The target is a HEPN domain-containing protein from Archaea.

Target sequence: MSDEVVEDQLRQARQALADAEGARDAELSDAVVINRCYYACFHAAQAVLYDRGHDPSSHGGVLSLFGSEAVTAGDAPRDHGRFLNRLSELRKQADYGYGELDEDISELLERTQAFLENVETLLGGWDADDRATQSRTSVLLMIE

Starting minibinder sequence: SEKAKRFYRKLFSDLEESVKDQYAYKKADGAMNAEKDAQAFELIAQIRAARDNVSKISVRELGQIFLALLNIADRLDD

The two are predicted to dock like this:
Amino acid sequence: MSDEVVEDQLRQARQALADAEGARDAELSDAVVINRCYYACFHAAQAVLYDRGHDPSSHGGVLSLFGSEAVTAGDAPRDHGRFLNRLSELRKQADYGYGELDEDISELLERTQAFLENVETLLGGWDADDRATQSRTSVLLMIE
Amino acid sequence: SEKAKRFYRKLFSDLEESVKDQYAYKKADGAMNAEKDAQAFELIAQIRAARDNVSKISVRELGQIFLALLNIADRLDD
């Protein structure tokens, strides 16, 4: 996969988060806001997987591989892996109309933004061309 | 409200553009066939119709329509 595919997924992630925030501000349903939060994190997770040479073909594949390739490997916090799984469940509930959603929308938006920031830090701090000298410096700057 | 309907118009416009971009990418990559072409064109037409009729549709129905069309678009990626 090329950097173009990774950047395209990041662009889609940022757009989905912006739409989630706009939907909340425009007082659209919680179902729409949750849906947009899920897709923001989904595209961000997919960007990480593409950057690492994976080509997942399903939503379950993305969730599973993100857990094993980023969370288990220590590159992403376990809380973010749990959050992606929780959003997947909430999105299904919202899409299928499983009754009332009882979620703190402001908290979901904050967690979604944190997820995207983590992914952007992970991907922005990865510089294979400068690995020898600059990679330690870049990692320290991105972690901080 | 008018604020909500204006935002749905934006969401439908963005969805139409996203589906068009996905179709062009998949077509160039050789991943489309006649059935999938027809499905993509019908989806685009439905999104456009929803966008153009936002003022005539209740906010509640717009949410249902948006989520339904988004699910269809998601399945076209499969």
């Amino acid at each position: 996969m090329s950097d173009e595919v990774v950047e395209d997924q990041l662009r889609q992630a940022r757009q989905a988060l912006a739409d989630a925030e706009g939907a909340r501000d425009a007082e659209l349903s919680d179902a729409v806001v949750i849906n947009r939060c899920y897709y923001a994190c989904f595209h961000a997770a997919q960007a990480v997987l593409y950057d690492r040479g994976h080509d997942p073909s399903s939503h379950g594949g993305v969730l599973s591989l993100f857990g094993s390739e980023a969370v288990t490997a220590g590159d992403a916090p376990r809380d973010h892996g749990r959050f992606l799984n929780r959003l997947s469940e909430l999105r299904k509930q919202a899409d299928y109309g499983y009754g009332e959603l009882d979620e703190d929308i402001s908290e979901l938006l904050e967690r979604t933004q944190a997820f995207l920031e983590n992914v952007e830090t992970l991907l922005g701090g990865w510089d294979a061309d400068d690995r020898a000298t600059q990679s330690r410096t870049s990692v320290l700057l991105m972690i901080e | 409200s008018e604020k909500a309907k204006r935002f749905y118009r934006k969401l439908f416009s963005d969805l139409e553009e996203s589906v068009k971009d996905q179709y062009a990418y998949k077509k160039a990559d050789g991943a489309m066939n006649a059935e999938k072409d027809a499905q993509a064109f019908e989806l685009i037409a439905q999104i456009r119709a929803a966008r153009d009729n936002v003022s005539k549709i209740s906010v509640r129905e717009l949410g249902q329509i948006f989520l339904a069309l988004l699910n269809i678009a998601d399945r076209l990626d499969d």

All structures and effects on binding described here are computational predictions, not measurements.

What happens when the binder takes K3L and K10S together? K3 hydrogen bonds to the backbone of target D25 and rests on target A26, while K10 forms a salt bridge with target D19. The variant underperforms in silico, so the starting design remains the incumbent, the best so far. No reliable pose emerges. Losing those polar contacts may be responsible, but neither substitution can be singled out.

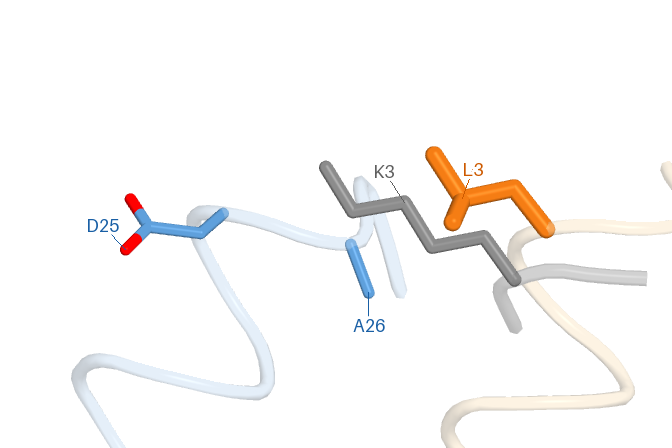
Binder K3L beside target D25 and A26, with the old side chain gray, the new one orange and target residues blue. The close-ups each come from a single predicted structure, whose polar contacts are dashed; some don't hold up in repeat predictions, and the text doesn't count them.

How does the binder fare with Y8F and F66Y? Y8 lies against target L28, and F66 against target V32. Predicted affinity decreases, and both substitutions are dropped. The binder cannot be placed with confidence. A new hydroxyl beside a valine could be costly, as could losing the one on Y8.

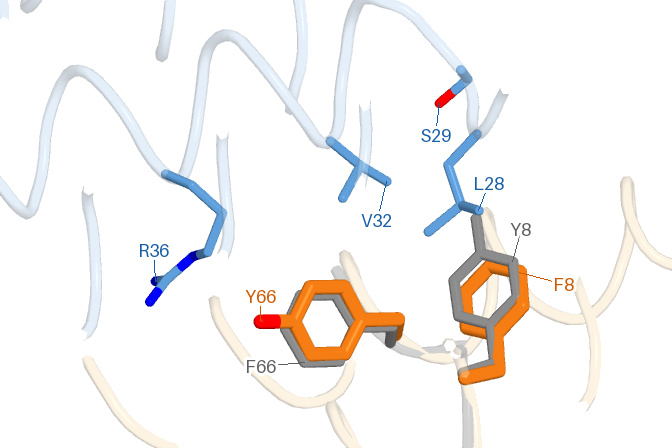
Binder Y8F and F66Y, overlaid on the earlier pose, with target L28, S29, V32 and R36.

What do D21R and D77F do? Neither binder aspartate has a consistent partner on the target. Predicted binding is improved, and this variant becomes the incumbent. Binder R21 sits near the like-charged target R11, F77 makes no lasting contact, and binder L67 loses touch with target A31. These contacts do not explain the gain.

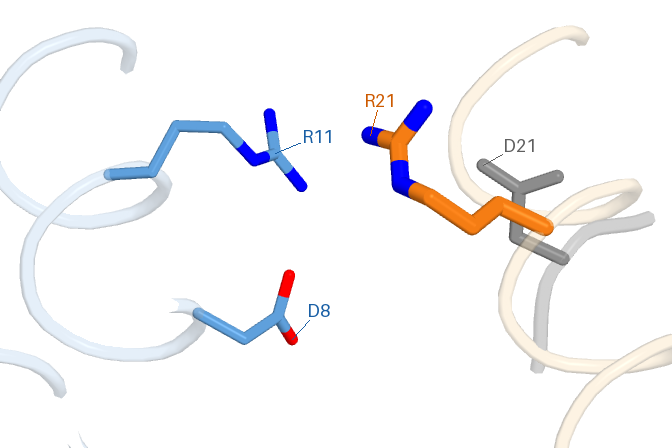
Binder D21R near target D8 and R11.

What follows from L11Y, at a binder leucine that leans on target D19? The predicted effect is strongly negative, and the leucine stays. The pose becomes uncertain, perhaps because the site cannot accommodate a rigid aromatic ring.

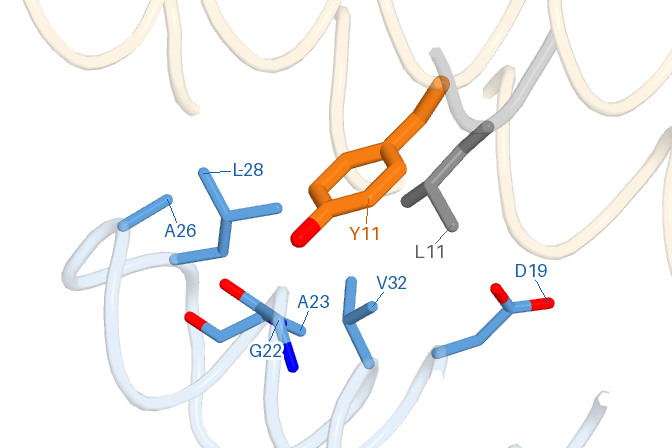
Binder L11Y with target D19, G22, A23, A26, L28 and V32.

How do K3M and A4V compare with the incumbent? Binder K3 contacts target A26 and the D25 backbone, while binder A4 only grazes target A26 and L28. The variant is expected to be a much weaker binder and is set aside. It has no dependable pose. Branched valine may crowd this edge or destabilize the helix, though this step cannot separate the two substitutions.

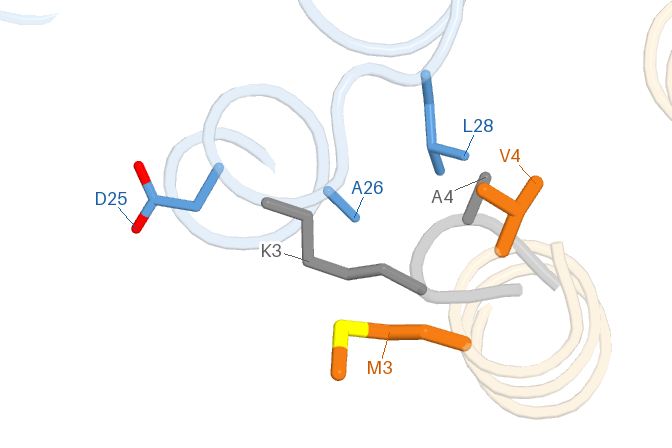
Binder K3M and A4V beside target D25, A26 and L28.

What about A4M with L11R? Binder A4 brushes target A26 and L28, and binder L11 rests against target D19. Predicted affinity decreases sharply, so neither is kept. Without a trustworthy pose the cause is unclear, but both side chains are longer and might hold the binder's first helix away from the target.

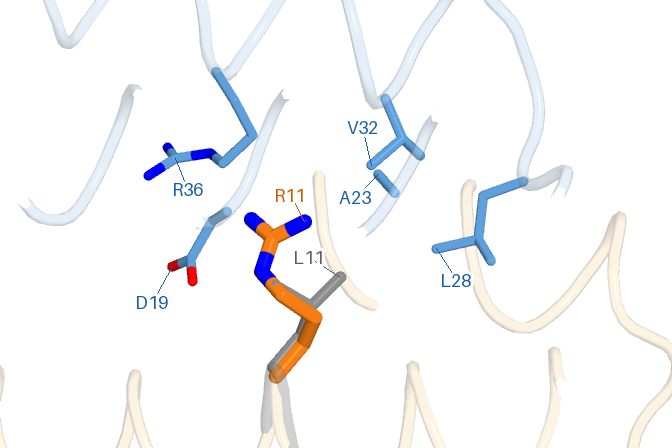
Binder L11R, overlaid on the earlier pose, with target D19, A23, L28, V32 and R36.

What does L11K do on its own, placing a positive charge where the binder's leucine meets target D19? Predicted binding is greatly reduced, and the incumbent stands. Again, no clear pose is found. Together with the tyrosine and arginine variants, this suggests that the position needs a compact nonpolar side chain despite its acidic neighbor.

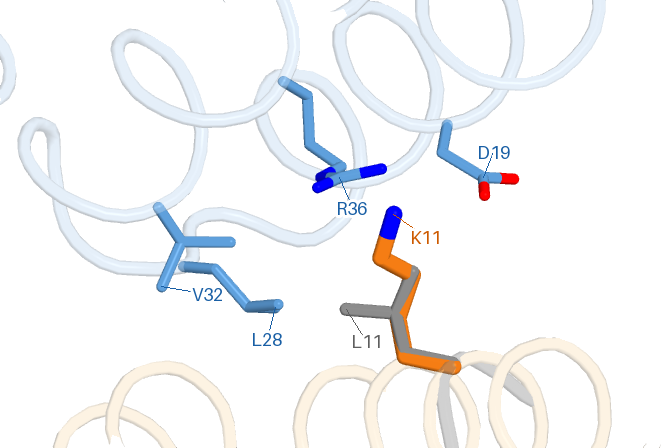
Binder L11K, overlaid on the earlier pose, with target D19, L28, V32 and R36.

How does the interface respond to F7Y? The binder's F7 ring lies across target D19, G22, A23, A26 and L28. The predicted effect is negative, and phenylalanine is retained. Y7 keeps these contacts except D19, and its hydroxyl may be costly to bury on so nonpolar a patch.

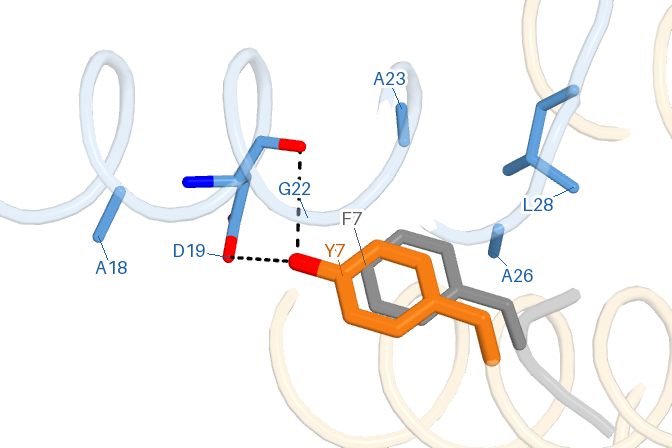
Binder F7Y against target A18, D19, G22, A23, A26 and L28.

And if K3E accompanies F7Y? Binder F7 covers that same patch, and binder K3 reaches target A26 and the D25 backbone. This pair underperforms the incumbent in silico and is discarded. E3 keeps only the A26 contact, and binder R21 no longer sits near target R11. Y7 now hydrogen bonds to the backbone of target A18 and D19, apparently too little to offset the pair's costs.

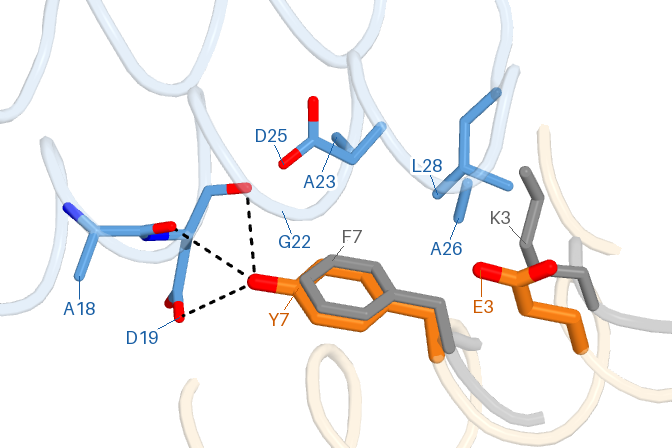
Binder F7Y and K3E with target A18, D19, G22, A23, D25, A26 and L28.

What comes of combining K3I and R21Y? Binder K3 touches target D25 and A26, and binder R21 lies close to target R11. Predicted affinity increases, and both substitutions carry forward. I3 rests on A26 without the hydrogen bond to D25, and Y21 lies against R11. Elsewhere, binder Y25 meets target V5, binder D29 approaches target D55, and binder F7 leaves target L28. Replacing charge repulsion with aromatic packing is a plausible reason, although I3 may contribute.

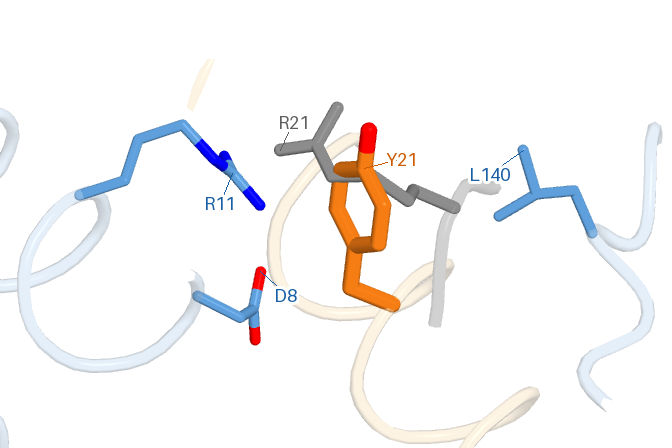
Binder R21Y near target D8, R11 and L140.

What is the effect of D29K, at a binder aspartate now close to target D55? The variant outperforms the incumbent in silico and replaces it. K29 forms a salt bridge with D55, so the gain probably comes from turning repulsion into attraction.

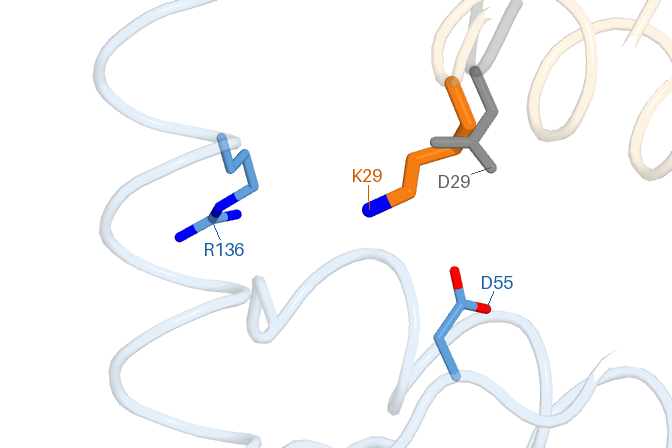
Binder D29K with target D55 and R136.

Where do F7R and D74N lead? Binder F7 covers target D19, G22, A23 and A26. Binder D74 hydrogen bonds to target Y39 and H59 and forms a salt bridge with target R91. This step has a strongly negative predicted effect and is not kept. The binder's placement is unresolved. Putting a charge on the alanine-rich patch and removing the charge that pairs with R91 could each do harm.

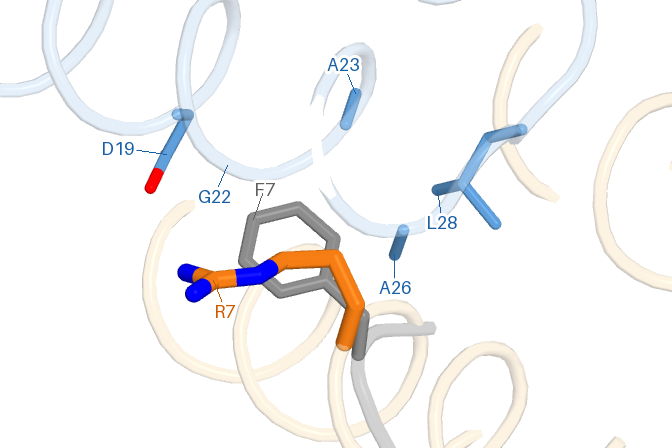
Binder F7R with target D19, G22, A23, A26 and L28.

Does K26R make a difference, where the binder's lysine just skims target S57? Predicted binding is essentially unchanged, and the incumbent keeps its lysine. R26 finds no stable partner, suggesting a peripheral position.

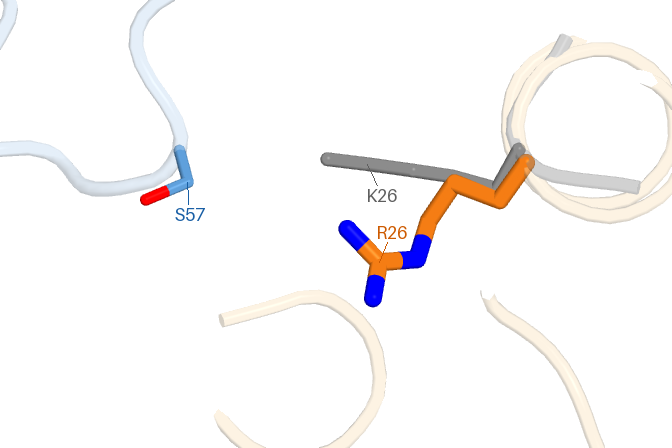
Binder K26R near target S57.

What happens with Y21K? In the incumbent, this binder tyrosine rests on target D8. Predicted affinity decreases steeply, so Y21 remains. K21 ends up near target R11, and the likely cost is lost ring packing combined with renewed repulsion between positive charges.

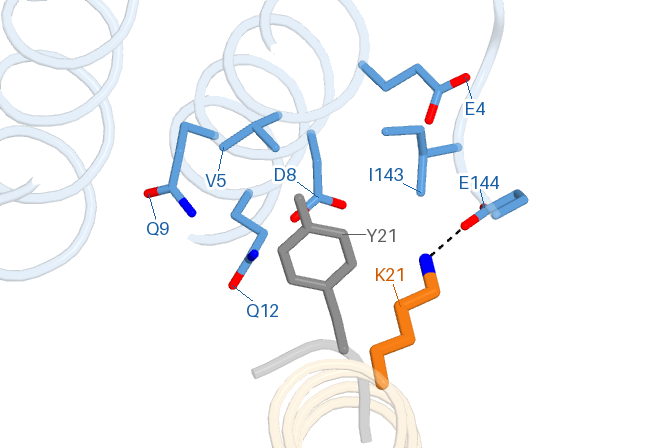
Binder Y21K with target E4, V5, D8, Q9, Q12, I143 and E144.

How does L67Q fare, at a leucine in the binder's third helix that presses against target N35? It underperforms by a wide margin in silico and is dropped. Q67 makes only glancing contact with target A31, V32 and N35, although binder F7 regains target L28. The polar amide seems unable to replace the leucine's close packing.

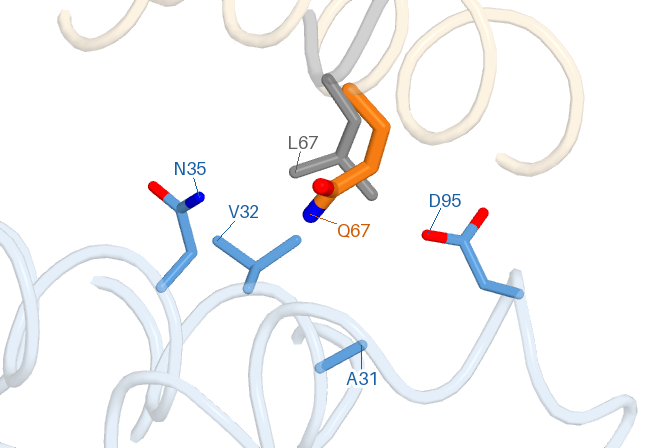
Binder L67Q with target A31, V32, N35 and D95.

What does L70T change, where the binder's leucine lies against target Y39? The variant is expected to be a stronger binder and becomes the incumbent. T70 hydrogen bonds to target N35 and R91, while binder L11, F66 and L67 gain contact with target R36, V32 and A31, respectively. The smaller side chain may satisfy polar neighbors while letting both helices settle closer.

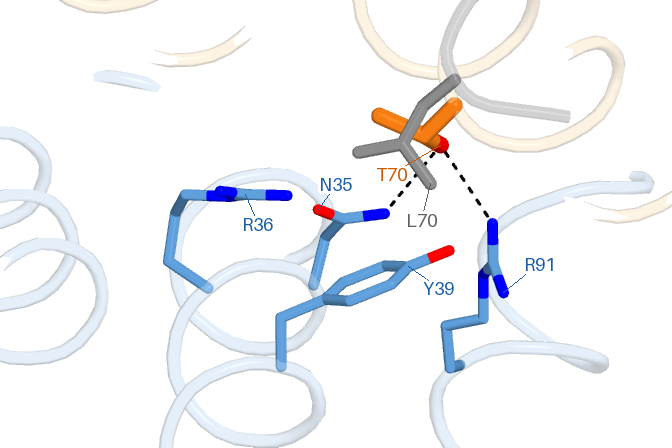
Binder L70T with target N35, R36, Y39 and R91.

The best design of the series carries K3I, D21Y, D29K, L70T and D77F. It far outperforms the start in silico, and its interface is predicted with confidence.

Final sequence: SEIAKRFYRKLFSDLEESVKYQYAYKKAKGAMNAEKDAQAFELIAQIRAARDNVSKISVRELGQIFLALTNIADRLFD

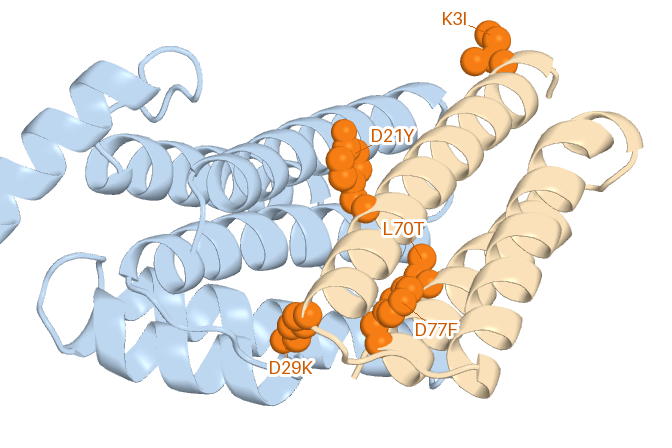
The final complex, with the target pale blue, the binder pale orange and side chains that differ from the start as orange spheres.

The predictions favor a binder that engages this target through its first and third helices. On the first, they favor phenylalanine at position 7 over target G22, A23 and A26, and leucine at 11 against target D19 and R36. Further along, they prefer tyrosine at 21 near target D8 and R11, and lysine at 29 opposite target D55. Binder K10 pairs with target D19, though it is never tested alone, and position 3 can carry isoleucine.

On the third helix, the predictions favor leucine at 67 against target A31, V32 and N35, and a small hydrogen-bonding threonine at 70 reaching target N35 and R91. Binder D74 also appears worth keeping for its bonds to target Y39, H59 and R91, although that evidence comes from a paired substitution. For predicted affinity, avoid a hydroxyl and probably a charge at binder position 7, bulky or positive residues at 11, a polar amide at 67, and like charges facing target R11 or D55.